Designing a minibinder against the CBM2 domain of xylanase A

An exposed tryptophan offers its broad, flat ring in the middle of this site on the CBM2 domain of Streptomyces endo-1,4-beta-xylanase A, with a second tryptophan to one side and a tyrosine to the other. Facing them is a 63-residue binder with two helices. Every structure and binding effect described here is computed, not measured.

Target sequence: SPAPGGNCTATYRVTSQWQGGFTAEITVGNDHTAPITGWTVTWTLSSGQSISHMWNGNLTVNGQDVTVRDVGYNGTLGGNGSTTFGFQGEGVADTPADVTCTPG

Starting binder: NLLLSPEELKQFRKFYDDVRKKMKESIAQLRKHGLEEQLKKYEKWFKDFERKNEAKLRANEQQ

This is the structural model for those sequences.
């Protein structure tokens, strides 16, 4: 059956920045009572940004399109549960307009 | 190449310590769960992370 829409949330936060680089963390949450088994978060890099290193995420980049999937050990979120992944970026920090979370 | 102000350098050191800890924790979890392909990727990332960021620290601290 299809996974419920809107159960999965992603909150993008710039955690540090310096000239030429930054870090960000994304909190993946389940705001419903039904558990989530697996998650995928997507967003678009701003011009001049790239991702150099990541933790707690399975990263794929296609052009400017970023996809981060759970790594297995952090893919199941119980009701109201959350997990966090993060990355070191190159370029100028900003908060993407849209950060999408999809169960699965 | 880029010089950091004293305040930026302090923040960069804190970033380095925090992220290093998080990457080590991820590697430990990958190892615990036998996720060999991801582990190899993360170990390479970690080595590169330390090399690049320690070089930036040294350049700004003027060994």
């Amino acid at each position: 059956s299809p996974a419920p829409g809107g159960n999965c949330t992603a909150t993008y936060r710039v955690t540090s920045q310096w000239q030429g680089g930054f870090t960000a963390e994304i909190t993946v949450g389940n705001d419903h009572t039904a558990p989530i088994t697996g998650w995928t978060v997507t967003w678009t890099l701003s011009s001049g940004q790239s991702i150099s290193h990541m933790w707690n995420g399975n990263l794929t980049v296609n052009g400017q399109d970023v996809t981060v999937r759970d790594v297995g050990y952090n893919g199941t979120l119980g009701g109201n549960g959350s997990t966090t992944f993060g990355f070191q970026g190159e370029g100028v920090a900003d908060t993407p307009a849209d950060v999408t979370c999809t169960p699965g | 190449n880029l010089l950091l102000s004293p305040e930026e350098l302090k923040q960069f050191r804190k970033f380095y310590d925090d992220v290093r800890k998080k990457m080590k924790e991820s590697i430990a979890q990958l190892r615990k769960h036998g996720l060999e392909e991801q582990l190899k990727k993360y170990e390479k990332w970690f080595k590169d992370f330390e090399r690049k960021n320690e070089a930036k620290l040294r350049a700004n601290e003027q060994q």

At the start, the binder's first helix runs across target W18, W55 and Y73, while its second follows the target from H53 to L59. Target residues are always marked as such, and all others belong to the binder. Each mutant is made from the working design, the best so far, and compared with it.

1. Problem: What is your verdict on F15→L, in the first helix: a help, a hindrance, or neither for binding? Solution: A predicted hindrance. F15 rests against target W18, T23 and Q88, whereas leucine reaches only the first two. The likely cost is that it gives up one partner without finding another.

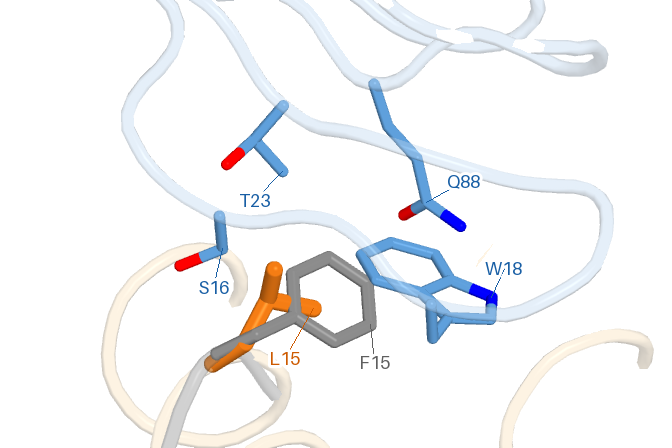
F15→L beside target W18, T23 and Q88, with the old side chain gray, the new one orange and target residues blue. In every panel, a dashed line is a polar contact in that particular model; only those that persist from model to model count as bonds in the text.

2. Problem: Is it true, as a colleague thinks, that Q11→E in the first helix makes binding poorer? Solution: No, predicted binding is slightly stronger. Glutamine only grazes target Q17, while glutamate settles against target S16, a small polar residue that may suit a carboxylate. Although K56 loses its hydrogen bond to the backbone of target Q19, E11 joins the working design.

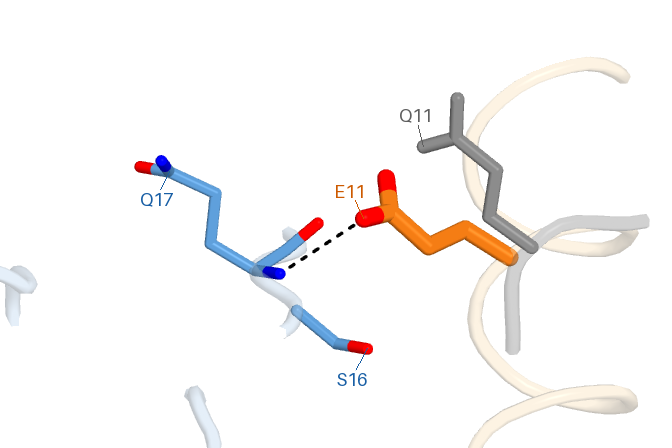
Q11→E with target S16 and Q17.

3. Problem: Would you label N1→L, Y42→T and W45→A together a gain, a loss, or neutral? Solution: A large predicted loss. In the second helix, Y42 lies against target M54 and W55 and hydrogen-bonds to the backbone of target N56 and G57, while W45 covers target H53, M54 and L59. Their small replacements keep almost none of this. N1 hardly meets the target, so the two rings are the likelier cause, though their shares cannot be separated.

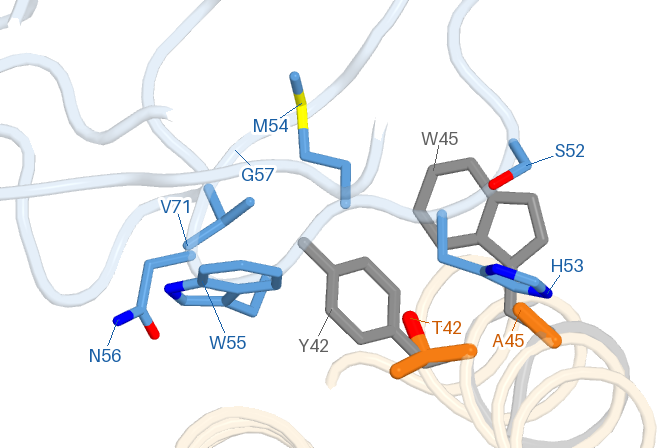
Y42→T and W45→A along target S52 to G57.

4. Problem: What would you expect L35→W, in the loop between the helices, to do to binding, if anything? Solution: Weaken it, the prediction says. Leucine skims target V71 and Y73, and tryptophan leans on target G72 instead. K41 also trades its hydrogen bond to the backbone of target L59 for one to target N58. These shifts do not clearly explain the loss.

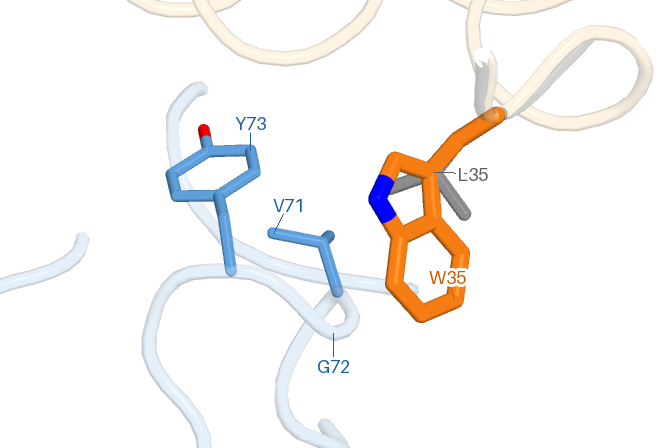
L35→W near target V71, G72 and Y73.

5. Problem: Are S26→D in the first helix and L35→E jointly a help, a hindrance, or neither? Solution: A hindrance, as modelled. Aspartate keeps serine's hydrogen bond to the backbone of target N56 and exchanges the one to that residue's side chain for one to target Y73. E35 stays at the fringe. Meanwhile M23 comes away from target H53 and W55, which may outweigh the new bond.

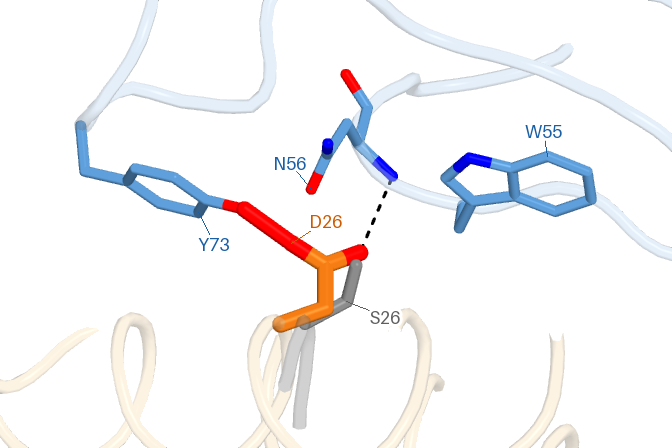
S26→D with target W55, N56 and Y73.

6. Problem: Does the mutant with E8→M, F15→N and D48→L bind more poorly, as a colleague thinks? Solution: No, predicted binding is comparable. M8 stays on target W18 but drops the hydrogen bond to the backbone of target Q19, and L48 cannot keep aspartate's bond to target H53. N15 leaves target Q88, yet adds contact with target S16 and a hydrogen bond to target T23. Gains and losses plausibly cancel, and the working design stands.

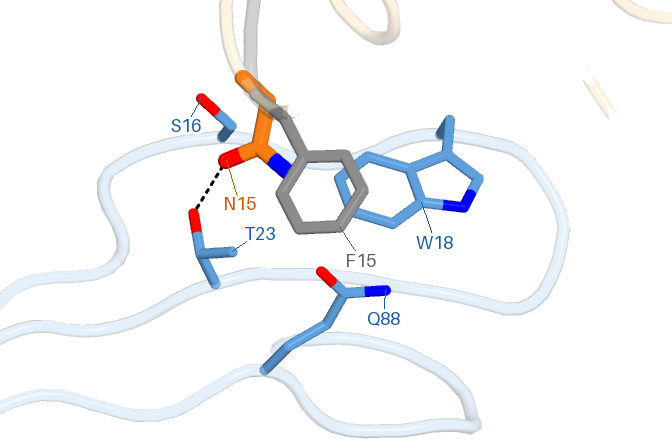
F15→N among target S16, W18, T23 and Q88.

7. Problem: Gain, loss, or neutral: which label fits L3→D, W45→F and K56→H? Solution: Loss, and a large one in the prediction. Positions 3 and 56 have little hold on the target before or after. Phenylalanine at 45, however, merely brushes target H53 and M54 and misses target L59, all of which tryptophan covers. That makes it the main suspect, although this mutant does not isolate it.

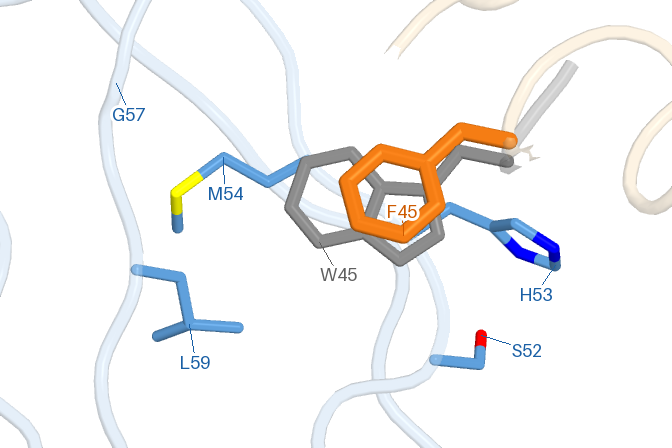
W45→F facing target H53, M54 and L59.

8. Problem: What, if anything, should E11→N do to the strength of binding? Solution: It is expected to weaken it. Glutamate's contact with target S16 disappears, and asparagine finds no lasting partner. Being one carbon shorter, it may simply lack the reach.

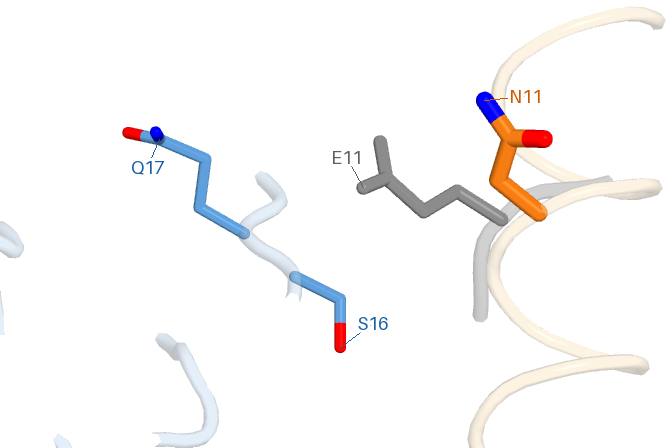
E11→N with target S16 and Q17.

9. Problem: How do you judge S26→F, Y42→I and D48→Y: a help, a hindrance, or neither? Solution: A computed hindrance. F26 spreads over target W55, N56, V71 and Y73 but cannot make serine's hydrogen bonds. I42 loses all of tyrosine's contacts, and Y48 rests on target H53 where aspartate hydrogen-bonds to it. Extra nonpolar surface apparently fails to repay what is lost.

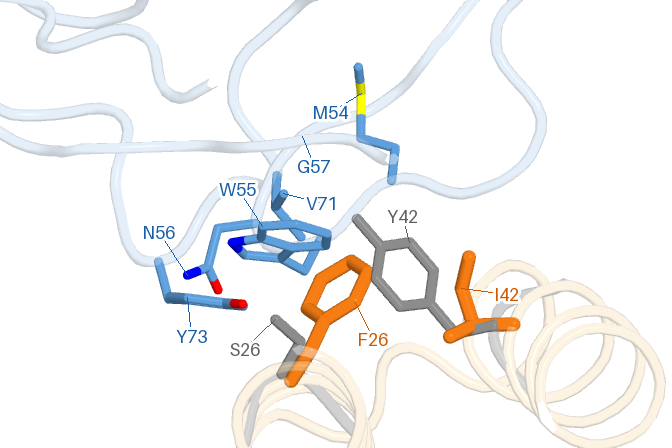
S26→F and Y42→I around target M54 to G57, V71 and Y73.

10. Problem: A colleague thinks H33→V with Y42→M binds more poorly than the working design; do you agree? Solution: Yes, far more poorly by prediction. H33, late in the first helix, lies against target Y73, and valine falls out of contact. Methionine at 42 still meets target W55 but has no hydroxyl for the backbone of target N56 and G57. S26 loses its backbone bond to target N56 too, so this whole region probably loosens.

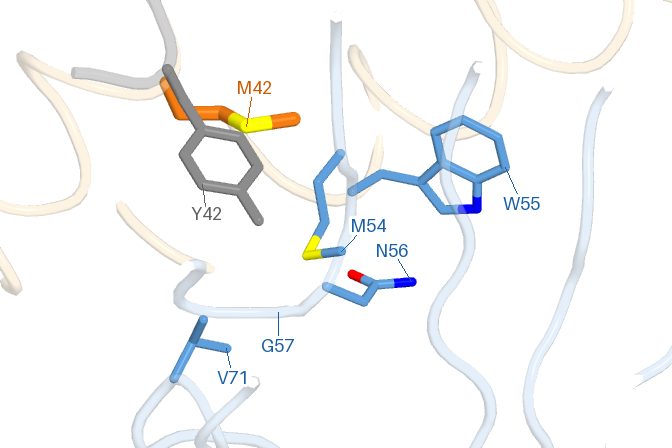
Y42→M beside target M54, W55, N56 and G57.

11. Problem: Should V19→T with Q38→E be labelled gain, loss, or neutral? Solution: A modelled loss. Threonine keeps valine's place against target W55 but brings a hydroxyl to a largely nonpolar ring. In the second helix, E38 retains glutamine's hydrogen bond to target N58 without nestling against it. Either change could be responsible.

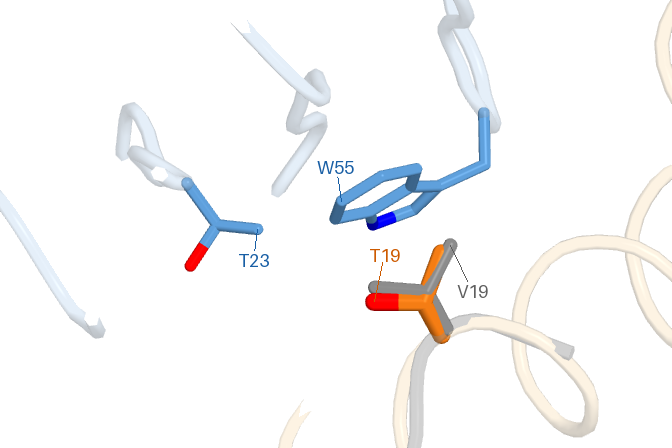
V19→T with target T23 and W55.

12. Problem: What effect on binding would you expect from Y42→Q alone? Solution: Weaker binding is predicted. Glutamine makes a hydrogen bond to the backbone of target M54, replacing tyrosine's ring contacts and its bonds to the backbone of target N56 and G57. S26 also lets go of target N56. With serine at 26, the substitution seems to leave that target loop poorly held.

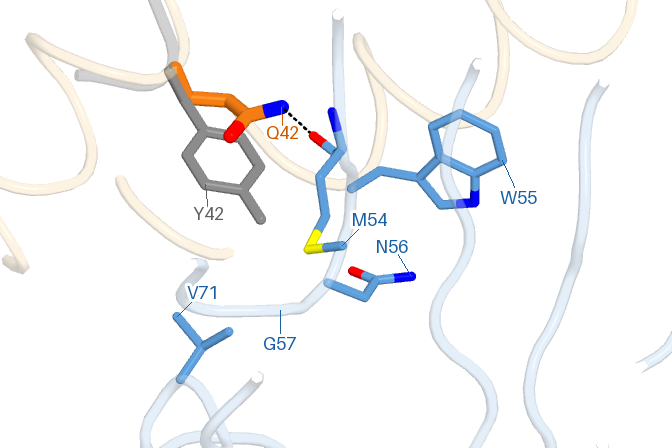
Y42→Q beside target M54, W55, N56 and G57.

13. Problem: Could you give a verdict on W45→F by itself: help, hindrance, or neither? Solution: A severe hindrance to predicted binding. Tryptophan's close fit against target H53, M54 and L59 dwindles to a light touch on the first two, while M23 leaves target H53 and K41 loses the backbone of target L59. Phenylalanine appears a poor stand-in here, though its smaller size need not be the whole reason.

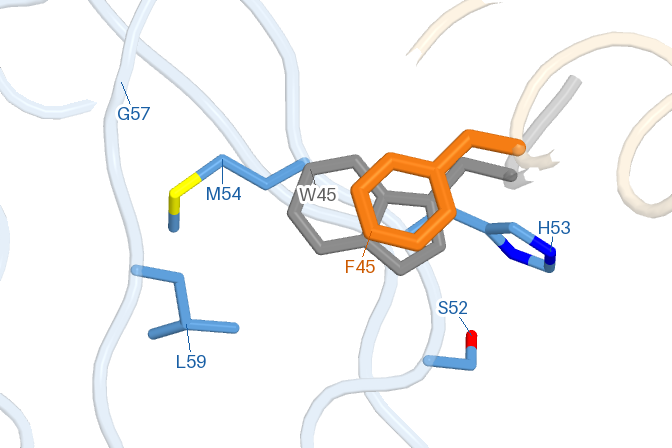
W45→F with target S52, H53, M54, G57 and L59.

14. Problem: Is it true, as a colleague supposes, that E11→K makes binding poorer? Solution: No, computed binding is about the same. Lysine gives up target S16 and only grazes target Q17, while L4 picks up target Q19. Since the reversal is tolerated, negative charge is probably not what matters at this position. E11 stays.

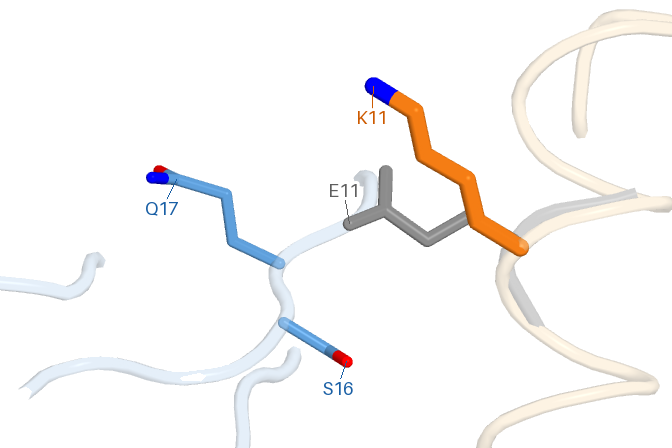
E11→K with target S16 and Q17.

15. Problem: Which label suits F12→Q, Q29→M and H33→I, all in the first helix: gain, loss, or neutral? Solution: A large computed loss. M29 and I33 both keep their predecessors' contact with target Y73. F12, however, lies against target W18, and glutamine makes no lasting contact. Losing that aromatic pairing is the likeliest cause, though it is not tested alone.

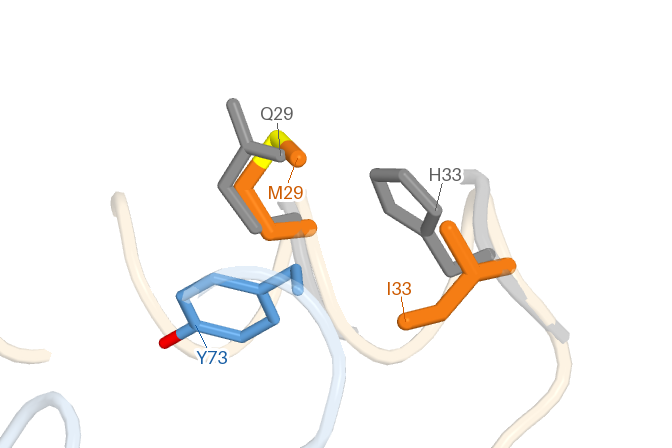
Q29→M and H33→I around target Y73.

16. Problem: What would you expect S26→D and Y42→Q to do together, if anything? Solution: Strengthen binding, the prediction says. Q42 again swaps tyrosine's contacts for a hydrogen bond to the backbone of target M54. D26 sits against target W55 and N56 and bonds to target Y73 and the backbone of target N56, while L30 gains target V71. Only D26 distinguishes this from mutant 12, so aspartate seems to secure the loop that serine releases beside Q42. Both substitutions enter the working design.

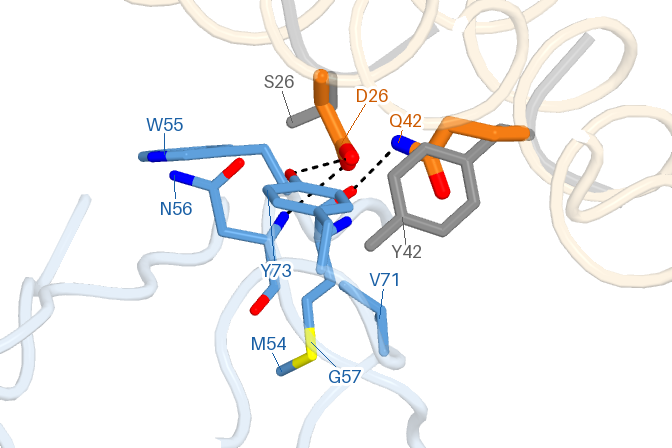
S26→D and Y42→Q with target M54, W55, N56, V71 and Y73.

17. Problem: Do K22→L, D26→S and L35→E amount to a help, a hindrance, or neither? Solution: A slight predicted hindrance. Leucine at 22, in the first helix, stays on target W55 but forfeits lysine's salt bridge to target E25. Serine replaces aspartate's wider network with a hydrogen bond to target N56. E35 adds contact with target G72 and a bond to the backbone of target Y73, perhaps softening those losses.

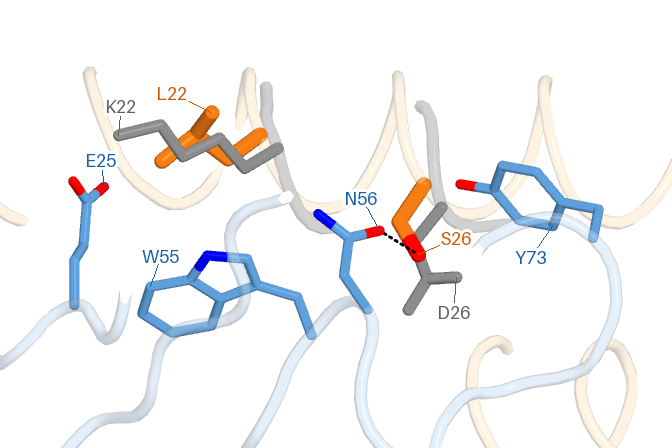
D26→S and K22→L near target E25, W55, N56 and Y73.

18. Problem: Would you side with a colleague who thinks D26→N, L30→F and W45→Y make binding poorer? Solution: Yes, modelled binding is far weaker. N26 preserves aspartate's contacts, and F30 meets target V71 and Y73 as leucine does. Tyrosine at 45 leaves target M54 and L59 and scarcely reaches target H53. This resembles W45→F, suggesting another ill-fitting ring, although the other substitutions may contribute.

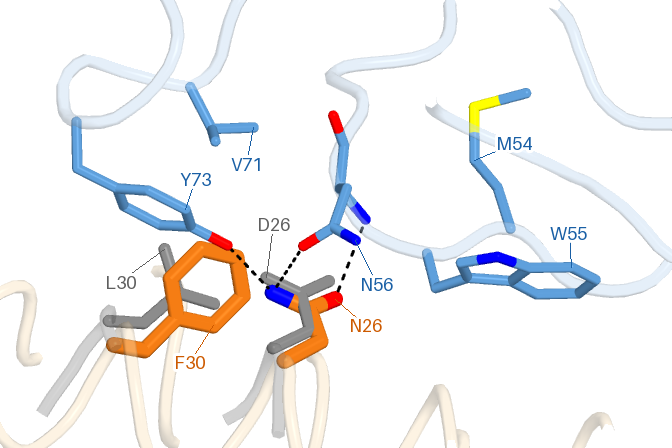
D26→N and L30→F with target W55, N56, V71 and Y73.

19. Problem: How would you label F15→M, L35→E and W45→G: gain, loss, or neutral? Solution: A slight predicted gain. Flexible methionine keeps target W18 and T23 and exchanges target Q88 for target S16. E35 gives up leucine's contact with target Y73, glycine loses nearly all of tryptophan's contacts, and K41 gains a hydrogen bond to target N58. The contacts do not explain why removing W45 is tolerated, and no single substitution can take the credit. All three are carried forward.

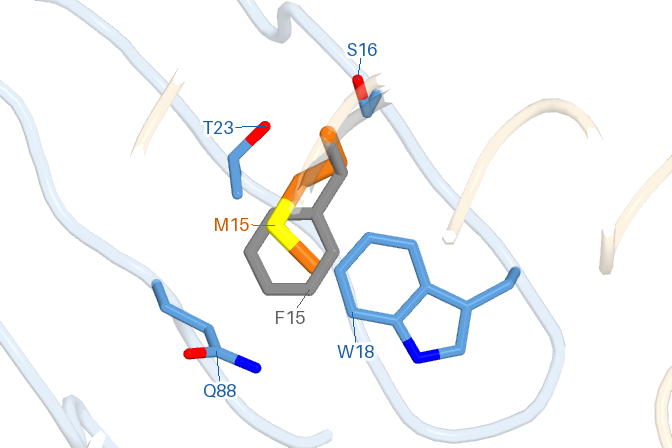
F15→M among target S16, W18, T23 and Q88.

The best design overall is mutant 19, which carries Q11→E, F15→M, S26→D, L35→E, Y42→Q and W45→G. It is predicted to bind far better than the start, and its interface is modelled with confidence.

Final binder: NLLLSPEELKEFRKMYDDVRKKMKEDIAQLRKHGEEEQLKKQEKGFKDFERKNEAKLRANEQQ

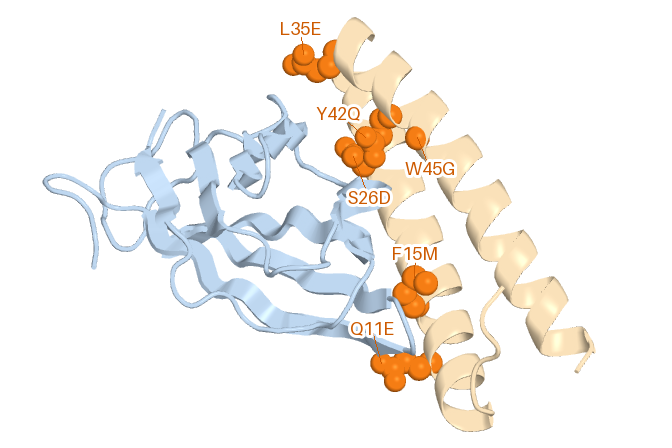
The whole final complex, with the target pale blue, the binder pale orange and side chains that differ from the start as orange spheres.

The predictions favor a binder that covers the target's three aromatic residues. Around target W18, that means L4, E8, an aromatic F12 and a side chain at 15 that also reaches beyond target T23, as phenylalanine and methionine do. Nearby, glutamate or lysine at 11 fares better than the shorter asparagine. Target W55 takes nonpolar V19 and M23, along with K22, whose charged tip pairs with target E25. Target Y73 is enclosed by Q29, L30 and H33.

Between these patches, the predictions favor hydrogen bonds from matched partners: aspartate at 26 with glutamine at 42 does best, and serine does better with tyrosine than with glutamine. The second helix adds Q38 and K41 at target N58, D48 and F49 at target H53, and N53 at target Q88. Position 45 accepts tryptophan, or glycine in the company of M15 and E35, but phenylalanine is strongly disfavored, as are the mutants containing tyrosine or alanine there. The predictions also count against leucine at 15, tryptophan at 35, and combinations that remove the ring at 12 or leave position 42 without a hydrogen bond to the target's backbone.